An antibody Fv against a CBS domain-containing protein

The target is a CBS domain-containing protein from Streptosporangiaceae, and the sequence shown may be one domain of it. The site is mostly loop with short helical stretches, and mixes acidic side chains with arginines and prolines. All structures and binding effects here are computed, not measured, and may be mistaken.

Target sequence: MLVREVMTAPVVTVPRTWTATQAVRLLCEKDITAAPVVDESGRMIGIVSEMDLLRGELEADPRAYLHFAAASDARPALEVEEVMTPNVKTVREDTDVLELVELLVTMGMKSVPVVRGDELVGIVSRRDLMRMLAAGGDDADQ

Starting Fv: VH: EVKLQESGPSLVKPSQTLSLTCSVTGDSITSTSWSWIRQFPGNRLEYMGFVSQDGSAYYNPSLKSRISITRDTSKNQYYLDLNSVTTEDTAVYYCANHYLDYWGQGTTVTVSS VL: DIELTQSPATLSVTPGNSVSISCRASQSATYPNASLRVFWYQQKSHESPRLLIKYLSTLESGIPSRFSGSGSGTDFTLSINSVETEDLAVYFCQQRVLRRVTFGGGTKLEIK

Structure prediction before any mutation:
Amino acid sequence: MLVREVMTAPVVTVPRTWTATQAVRLLCEKDITAAPVVDESGRMIGIVSEMDLLRGELEADPRAYLHFAAASDARPALEVEEVMTPNVKTVREDTDVLELVELLVTMGMKSVPVVRGDELVGIVSRRDLMRMLAAGGDDADQ
Amino acid sequence: EVKLQESGPSLVKPSQTLSLTCSVTGDSITSTSWSWIRQFPGNRLEYMGFVSQDGSAYYNPSLKSRISITRDTSKNQYYLDLNSVTTEDTAVYYCANHYLDYWGQGTTVTVSS
Amino acid sequence: DIELTQSPATLSVTPGNSVSISCRASQSATYPNASLRVFWYQQKSHESPRLLIKYLSTLESGIPSRFSGSGSGTDFTLSINSVETEDLAVYFCQQRVLRRVTFGGGTKLEIK
Repeated sequence: MLVREVMTAPVVTVPRTWTATQAVRLLCEKDITAAPVVDESGRMIGIVSEMDLLRGELEADPRAYLHFAAASDARPALEVEEVMTPNVKTVREDTDVLELVELLVTMGMKSVPVVRGDELVGIVSRRDLMRMLAAGGDDADQ
Repeated sequence: EVKLQESGPSLVKPSQTLSLTCSVTGDSITSTSWSWIRQFPGNRLEYMGFVSQDGSAYYNPSLKSRISITRDTSKNQYYLDLNSVTTEDTAVYYCANHYLDYWGQGTTVTVSS
Repeated sequence: DIELTQSPATLSVTPGNSVSISCRASQSATYPNASLRVFWYQQKSHESPRLLIKYLSTLESGIPSRFSGSGSGTDFTLSINSVETEDLAVYFCQQRVLRRVTFGGGTKLEIK
């Protein structure tokens, strides 16, 4: 089984300069838990997850969360690059799915970006892997 | 190609306000945050703060209420105001983008009677 | 607050030899991946700082491959393999944790 058979494509990305709030809205609108972060040339520089965004929002004062309906108290917006995980590992689309288990389970990555050469072509989450396992048939994969 | 250029007085008297301008070309100042950094005699660098893309600002606590960083989006410029300066504020002042990969050339400000 | 301590303060080297510059954070930041948000800058006389290494170990575009970064936890290192005379400069480490930016005190590299 190859990575391209379980990955989500096309991939939704976030520009590096977007605010954390804009990223939260995008993740919610697309019903996804993480997205690659890209620079002005479209090159991936990291990945931002729901947990990254939540930590950024709660960094100063958890009670600031309770004032979200009122004007913010002049706390400057965080940009996604400030909260993302930089230097993320990737896999190729033609890689065996077993390599994903190492990254998602053993190394604890939330999602793994999928590349073809230098081009970002997809992303795989633990949920994608679980969907694949749940749909398993009589096929004897190694 | 983002370029930043500092401008302002090179000499300021103690107790006055130091006011500097950073002119940005090659990018809109609403696309990201923009920083001020200063370098004292002896090379020590101090991050002063930034103005965010929504116009709010963050200040280094060591500068407390003396500092203000503002912007004018119609001129694509942002500003540093440092109140009540002393000779200890003598430094080279840099503007830079949020990620500190683009720096201005720096402007030397001397605080002296 | 986290302070960055660089050592040595001054380093003299013969061209062709290799050097390492140490940067130590006074404590671990509690924010995840703070040890990856380490940057190295080179500043030559009468110039502004120039980014060399971003995110601990990633070489900035246009920087010679003789420069490298490494580290973990609170200990970070800039390495220069086969130092060249043009590498005469002051070197700074920098860490960012959300909005907070801290610079090391600098290391002056002198050429013998």

Numbering is sequential along each chain, not by an antibody scheme. Each variant is made from, and compared with, the template, meaning the best design so far.

The first variant is light-chain P32F, in CDR-L1, where the proline rests against target Arg55. Predicted binding is essentially unchanged. The phenylalanine also reaches target Gly56 and Val83, but light-chain Tyr31 loses its hold on Arg55, so one contact may simply be traded for another.

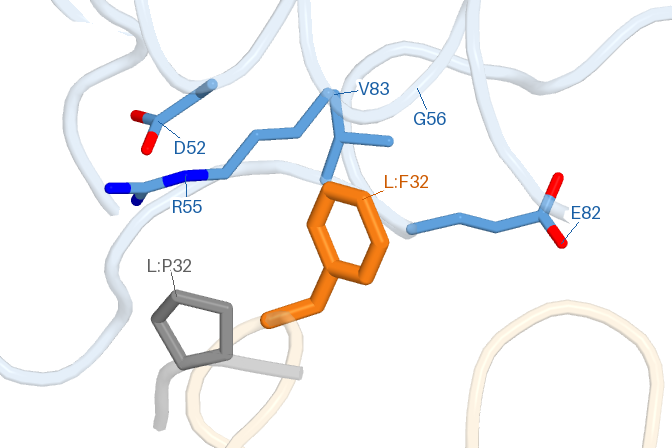
Light-chain P32F near target Arg55, Gly56 and Val83, with the old side chain gray, the new one orange and target residues blue. Each close-up shows one of several predicted models, with close polar atoms joined by dashes; only those that persist from model to model count as bonds in the text.

Heavy-chain Q53Y replaces a CDR-H2 glutamine that lies against target Thr19 and hydrogen-bonds to Glu79 and the Thr17 backbone. Predicted affinity falls sharply, and no reliable pose emerges. A rigid ring probably cannot fit where the slim, flexible amide does.

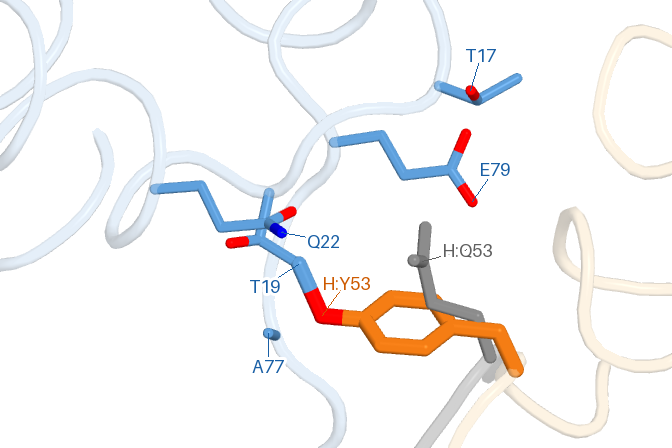
Heavy-chain Q53Y near target Thr17, Thr19 and Glu79.

Light-chain Y55M+L98N alters CDR-L2 and CDR-L3 together. Tyr55 lies across target Glu81, Met84 and Pro86, hydrogen-bonding to Glu81 and, through its backbone, to Asn87; Leu98 touches target Glu59. The result is a large predicted loss, with no dependable model of the complex. Methionine lacks both ring and hydroxyl, a plausible cause, though L98N may contribute.

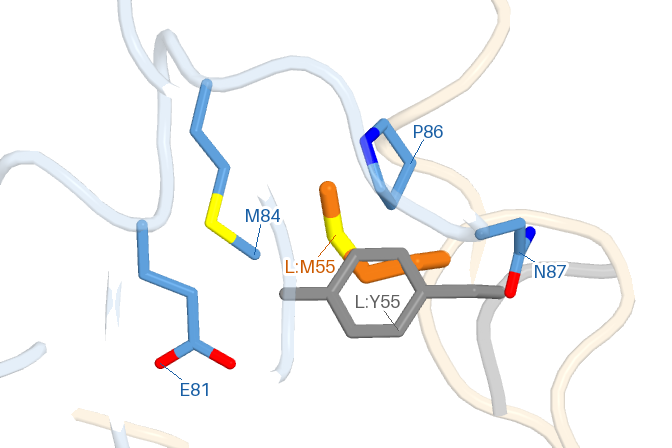
Light-chain Y55M near target Glu81, Met84, Pro86 and Asn87.

Heavy-chain S52M+A57F enlarges two CDR-H2 residues: the serine sits against target Pro76, which the alanine only grazes. This variant underperforms in silico. Met52 meets target Thr19, Ala77 and Leu78 instead, and Phe57 just brushes Ala77. Heavy-chain Gln53 gains a hydrogen bond to target Gln22, but both it and heavy-chain Thr32 lose theirs to Glu79, and heavy-chain Phe50 leaves Pro76. The added bulk seems to displace its neighbours.

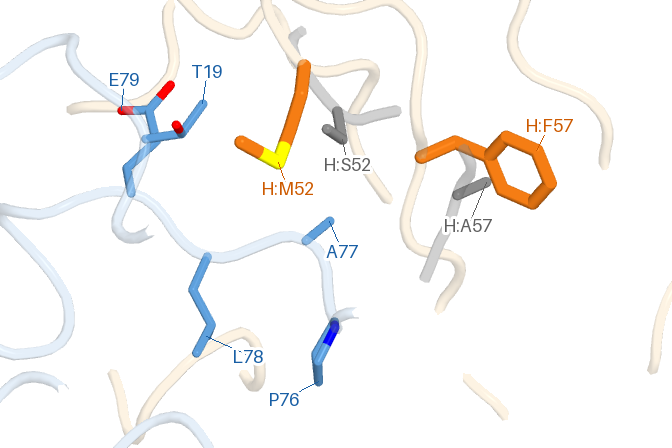
Heavy-chain S52M+A57F near target Thr19, Pro76, Ala77 and Leu78.

Light-chain V101T changes a CDR-L3 valine with no steady target contact. Predicted binding is improved, and the variant becomes the template. The threonine makes no lasting contact either, so the interface offers no explanation.

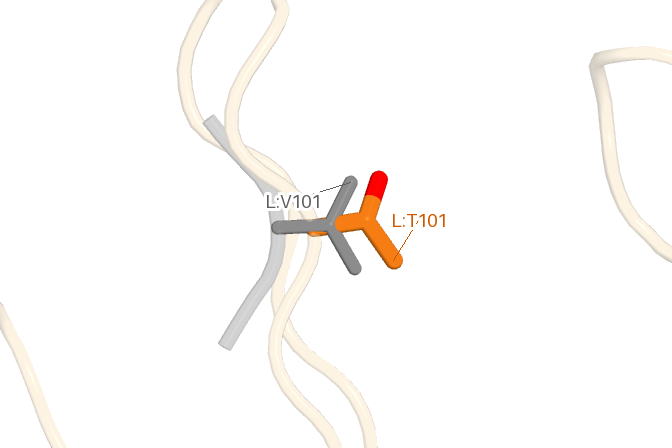
Light-chain V101T, with no target residue close enough to be drawn.

Heavy-chain Y99D replaces a CDR-H3 tyrosine that packs against target Arg16, Thr17 and Glu81 and hydrogen-bonds to Glu79 and the Arg16 backbone. The variant is predicted to bind far worse and cannot be placed with confidence. Aspartate gives up the ring and brings negative charge toward the glutamates, both likely penalties.

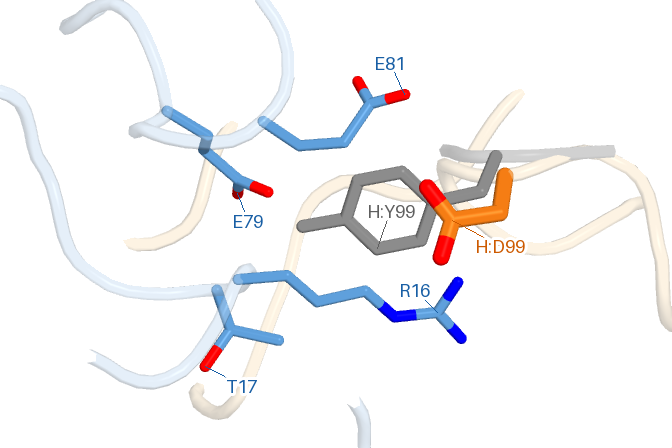
Heavy-chain Y99D, laid onto the earlier design's pose, near target Arg16, Thr17, Glu79 and Glu81.

In heavy-chain F50Q, the residue replaced is a CDR-H2 phenylalanine leaning on target Pro76. Predicted affinity holds about level. The glutamine has no steady contact, and heavy-chain His98 loses its hydrogen bond to target Glu82. Light-chain Arg99, however, leaves target Arg75 and forms a salt bridge with Glu82, which may compensate.

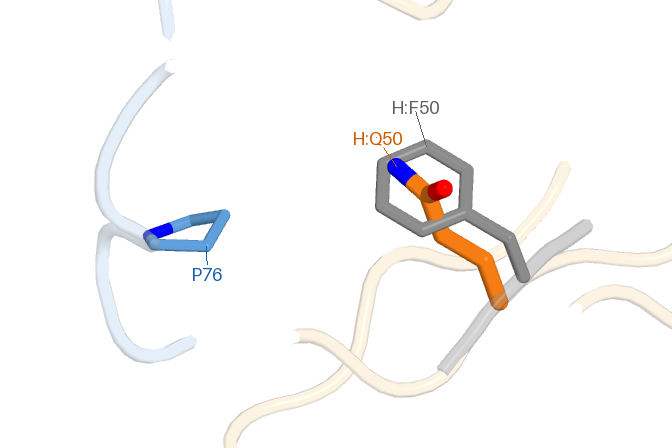
Heavy-chain F50Q near target Pro76.

The next variant is heavy-chain A57P + light-chain Y55S. The alanine skims target Pro76, while the tyrosine covers target Glu81, Met84 and Pro86 and bonds to Glu81 and Asn87. Predicted binding is greatly reduced. Pro57 touches as lightly as alanine did; Ser55 keeps Pro86 and the backbone bond to Asn87 but loses Glu81 and Met84. Serine is probably too short to stand in for tyrosine, although the proline could also strain its loop.

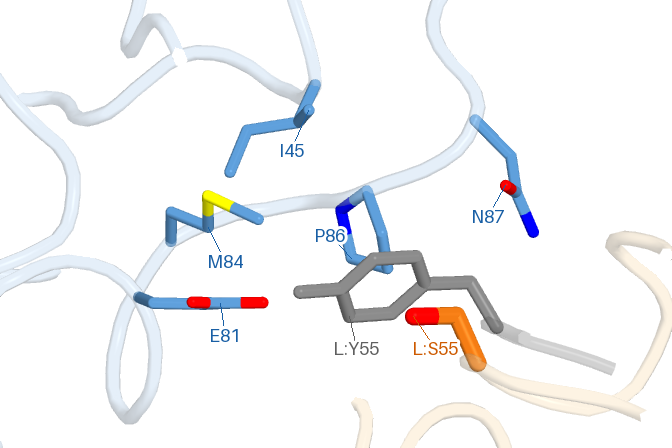
Light-chain Y55S near target Glu81, Met84, Pro86 and Asn87.

Heavy-chain S31Y + light-chain Y55E changes the same tyrosine along with a CDR-H1 serine in marginal contact with target Thr17. A large predicted loss follows, and the pose is uncertain. Glutamate would be expected to repel target Glu81. No variant changes Tyr55 alone, but three different replacements with similar outcomes suggest that its ring matters.

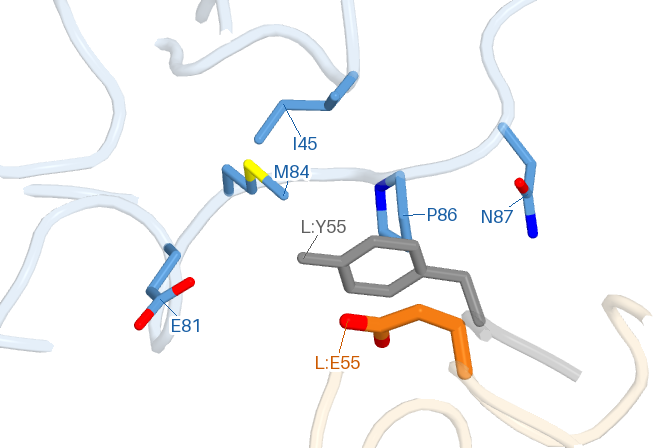
Light-chain Y55E near target Glu81, Met84, Pro86 and Asn87.

Heavy-chain S33I+D101A replaces a CDR-H1 serine that hydrogen-bonds to target Glu79 through side chain and backbone, and a CDR-H3 aspartate salt-bridged to target Arg16. Predicted affinity falls. Ile33 packs against Glu79 but keeps only the backbone bond, Ala101 has no steady contact, and heavy-chain Tyr99 slips off Arg16. Either lost polar interaction could be responsible.

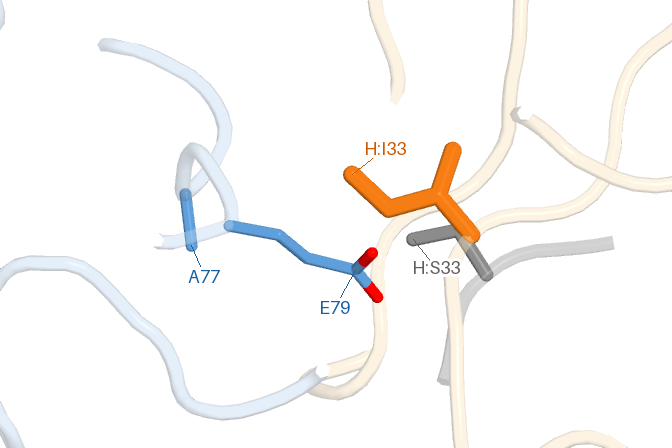
Heavy-chain S33I near target Ala77 and Glu79.

Light-chain Y31D acts on a CDR-L1 tyrosine that now lies against target Arg55, Gly56 and Glu59. Predicted binding stays much the same. The aspartate forms a salt bridge with Arg55 but covers less surface, and heavy-chain Tyr99 loses touch with target Arg16 and Thr17. The new charge pair may merely offset these losses.

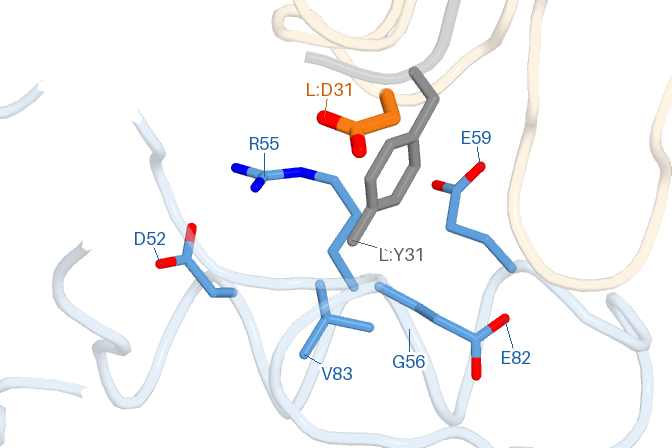
Light-chain Y31D near target Arg55, Gly56 and Glu59.

Heavy-chain S31A+Y99W replaces the serine at the edge of target Thr17 and the tyrosine spanning target Arg16, Thr17, Glu79 and Glu81. The pair is predicted to bind worse. Ala31 makes a backbone hydrogen bond to Thr17. Trp99 bonds to Glu79 and Glu81 and packs against Glu81 and Glu82, leaving Arg16 and Thr17. The larger ring may fit less well, but Y31D shed those same contacts without cost, and S31A may share the responsibility.

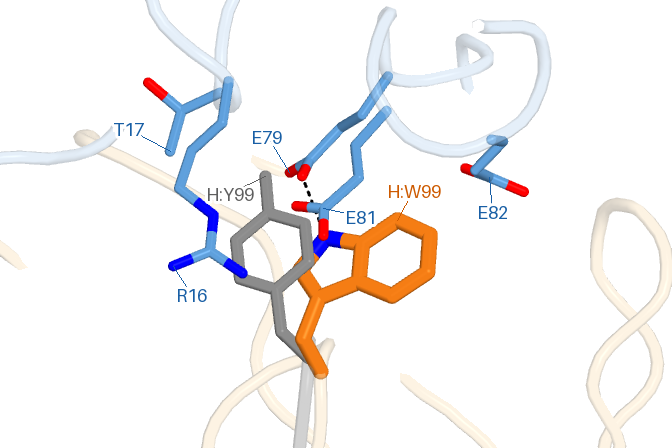
Heavy-chain Y99W near target Arg16, Thr17, Glu79, Glu81 and Glu82.

Light-chain Y31F removes the hydroxyl from the tyrosine beside target Arg55, Gly56 and Glu59. There is neither a clear predicted gain nor a loss. The phenylalanine keeps Arg55 and Glu59 and exchanges Gly56 for Val83. As aspartate is also tolerated, this position appears permissive.

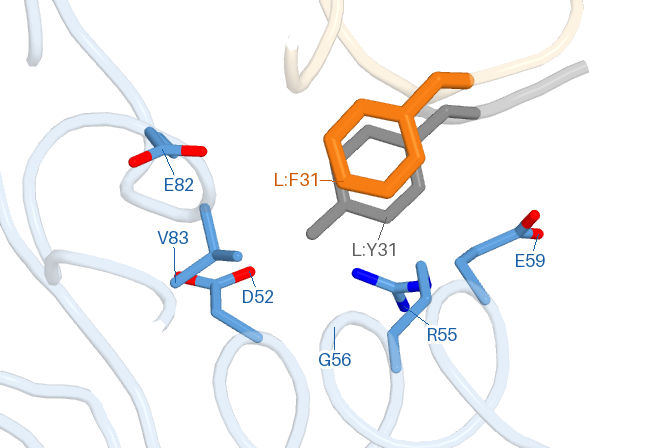
Light-chain Y31F near target Arg55, Glu59 and Val83.

Light-chain T30K+R99Y changes a CDR-L1 threonine without steady contact and a CDR-L3 arginine that touches target Leu78, hydrogen-bonds to the Pro76 backbone and sits close to Arg75. This variant outperforms the template in silico and takes its place. Lys30 stays clear of the target. The new tyrosine keeps the hydrogen bond and packs against Arg75, Pro76 and Leu78, while light-chain Arg96 gains a salt bridge to target Glu82. Swapping charge repulsion for ring packing is the likeliest reason, though the substitutions are not tested separately.

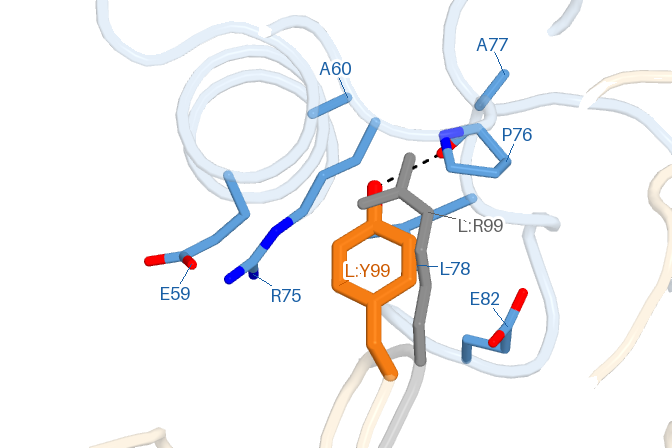
Light-chain R99Y near target Arg75, Pro76 and Leu78.

Heavy-chain H98K + light-chain L36K replaces a CDR-H3 histidine that touches and hydrogen-bonds to target Glu82, and a CDR-L1 leucine resting on target Pro86. Predicted affinity rises, and both substitutions are kept. Lys98 forms salt bridges with target Glu79 and Glu82, and Lys36 still lies against Pro86. Heavy-chain Ser31 and Thr32 lose their contacts with target Thr17, and Thr32 its bond to Glu79. A full positive charge between the glutamates probably outweighs this, although Lys36 may help too.

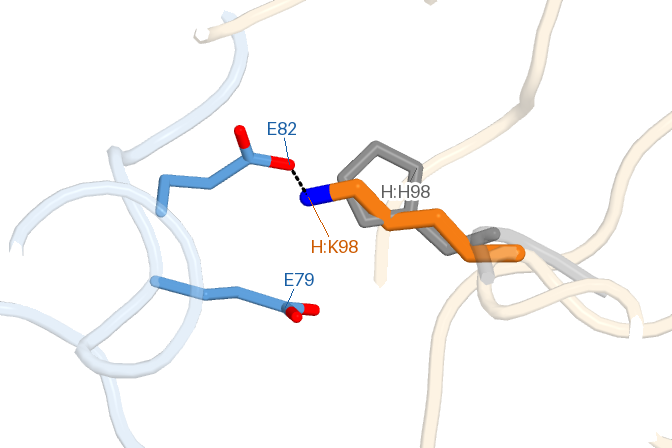
Heavy-chain H98K near target Glu79 and Glu82.

This last template is the best design overall, carrying heavy-chain H98K and light-chain T30K+L36K+R99Y+V101T. It is predicted to bind far better than the starting Fv, and its interface is modelled with confidence.

Final Fv: VH: EVKLQESGPSLVKPSQTLSLTCSVTGDSITSTSWSWIRQFPGNRLEYMGFVSQDGSAYYNPSLKSRISITRDTSKNQYYLDLNSVTTEDTAVYYCANKYLDYWGQGTTVTVSS VL: DIELTQSPATLSVTPGNSVSISCRASQSAKYPNASKRVFWYQQKSHESPRLLIKYLSTLESGIPSRFSGSGSGTDFTLSINSVETEDLAVYFCQQRVLYRTTFGGGTKLEIK

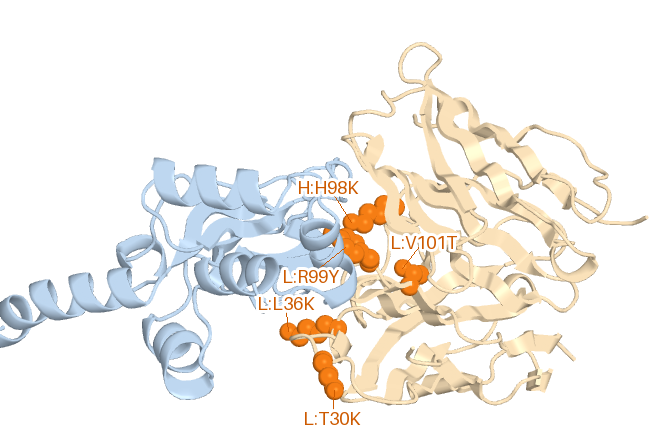
The final complex, with the target pale blue, the binder pale orange and side chains that differ from the start as orange spheres.

The predictions favor positive charges and hydrogen-bond donors facing target Glu79, Glu81 and Glu82, as supplied by heavy-chain Lys98 and Ser33 and light-chain Arg96. They also favor tyrosine in three places: heavy-chain 99 between target Arg16 and Glu81, light-chain 55 across target Glu81, Met84 and Pro86, and light-chain 99 against target Pro76 and Leu78. Heavy-chain Gln53, bonded to the target Thr17 backbone, and heavy-chain Asp101, paired with target Arg16, appear worth keeping, as does light-chain Thr101 despite its lack of contact. Light-chain 31 and 32 and heavy-chain 50 tolerate the substitutions tried. The predictions weigh against acidic residues facing the glutamates, extra bulk in CDR-H2 and, more tentatively, a positive charge beside target Arg75.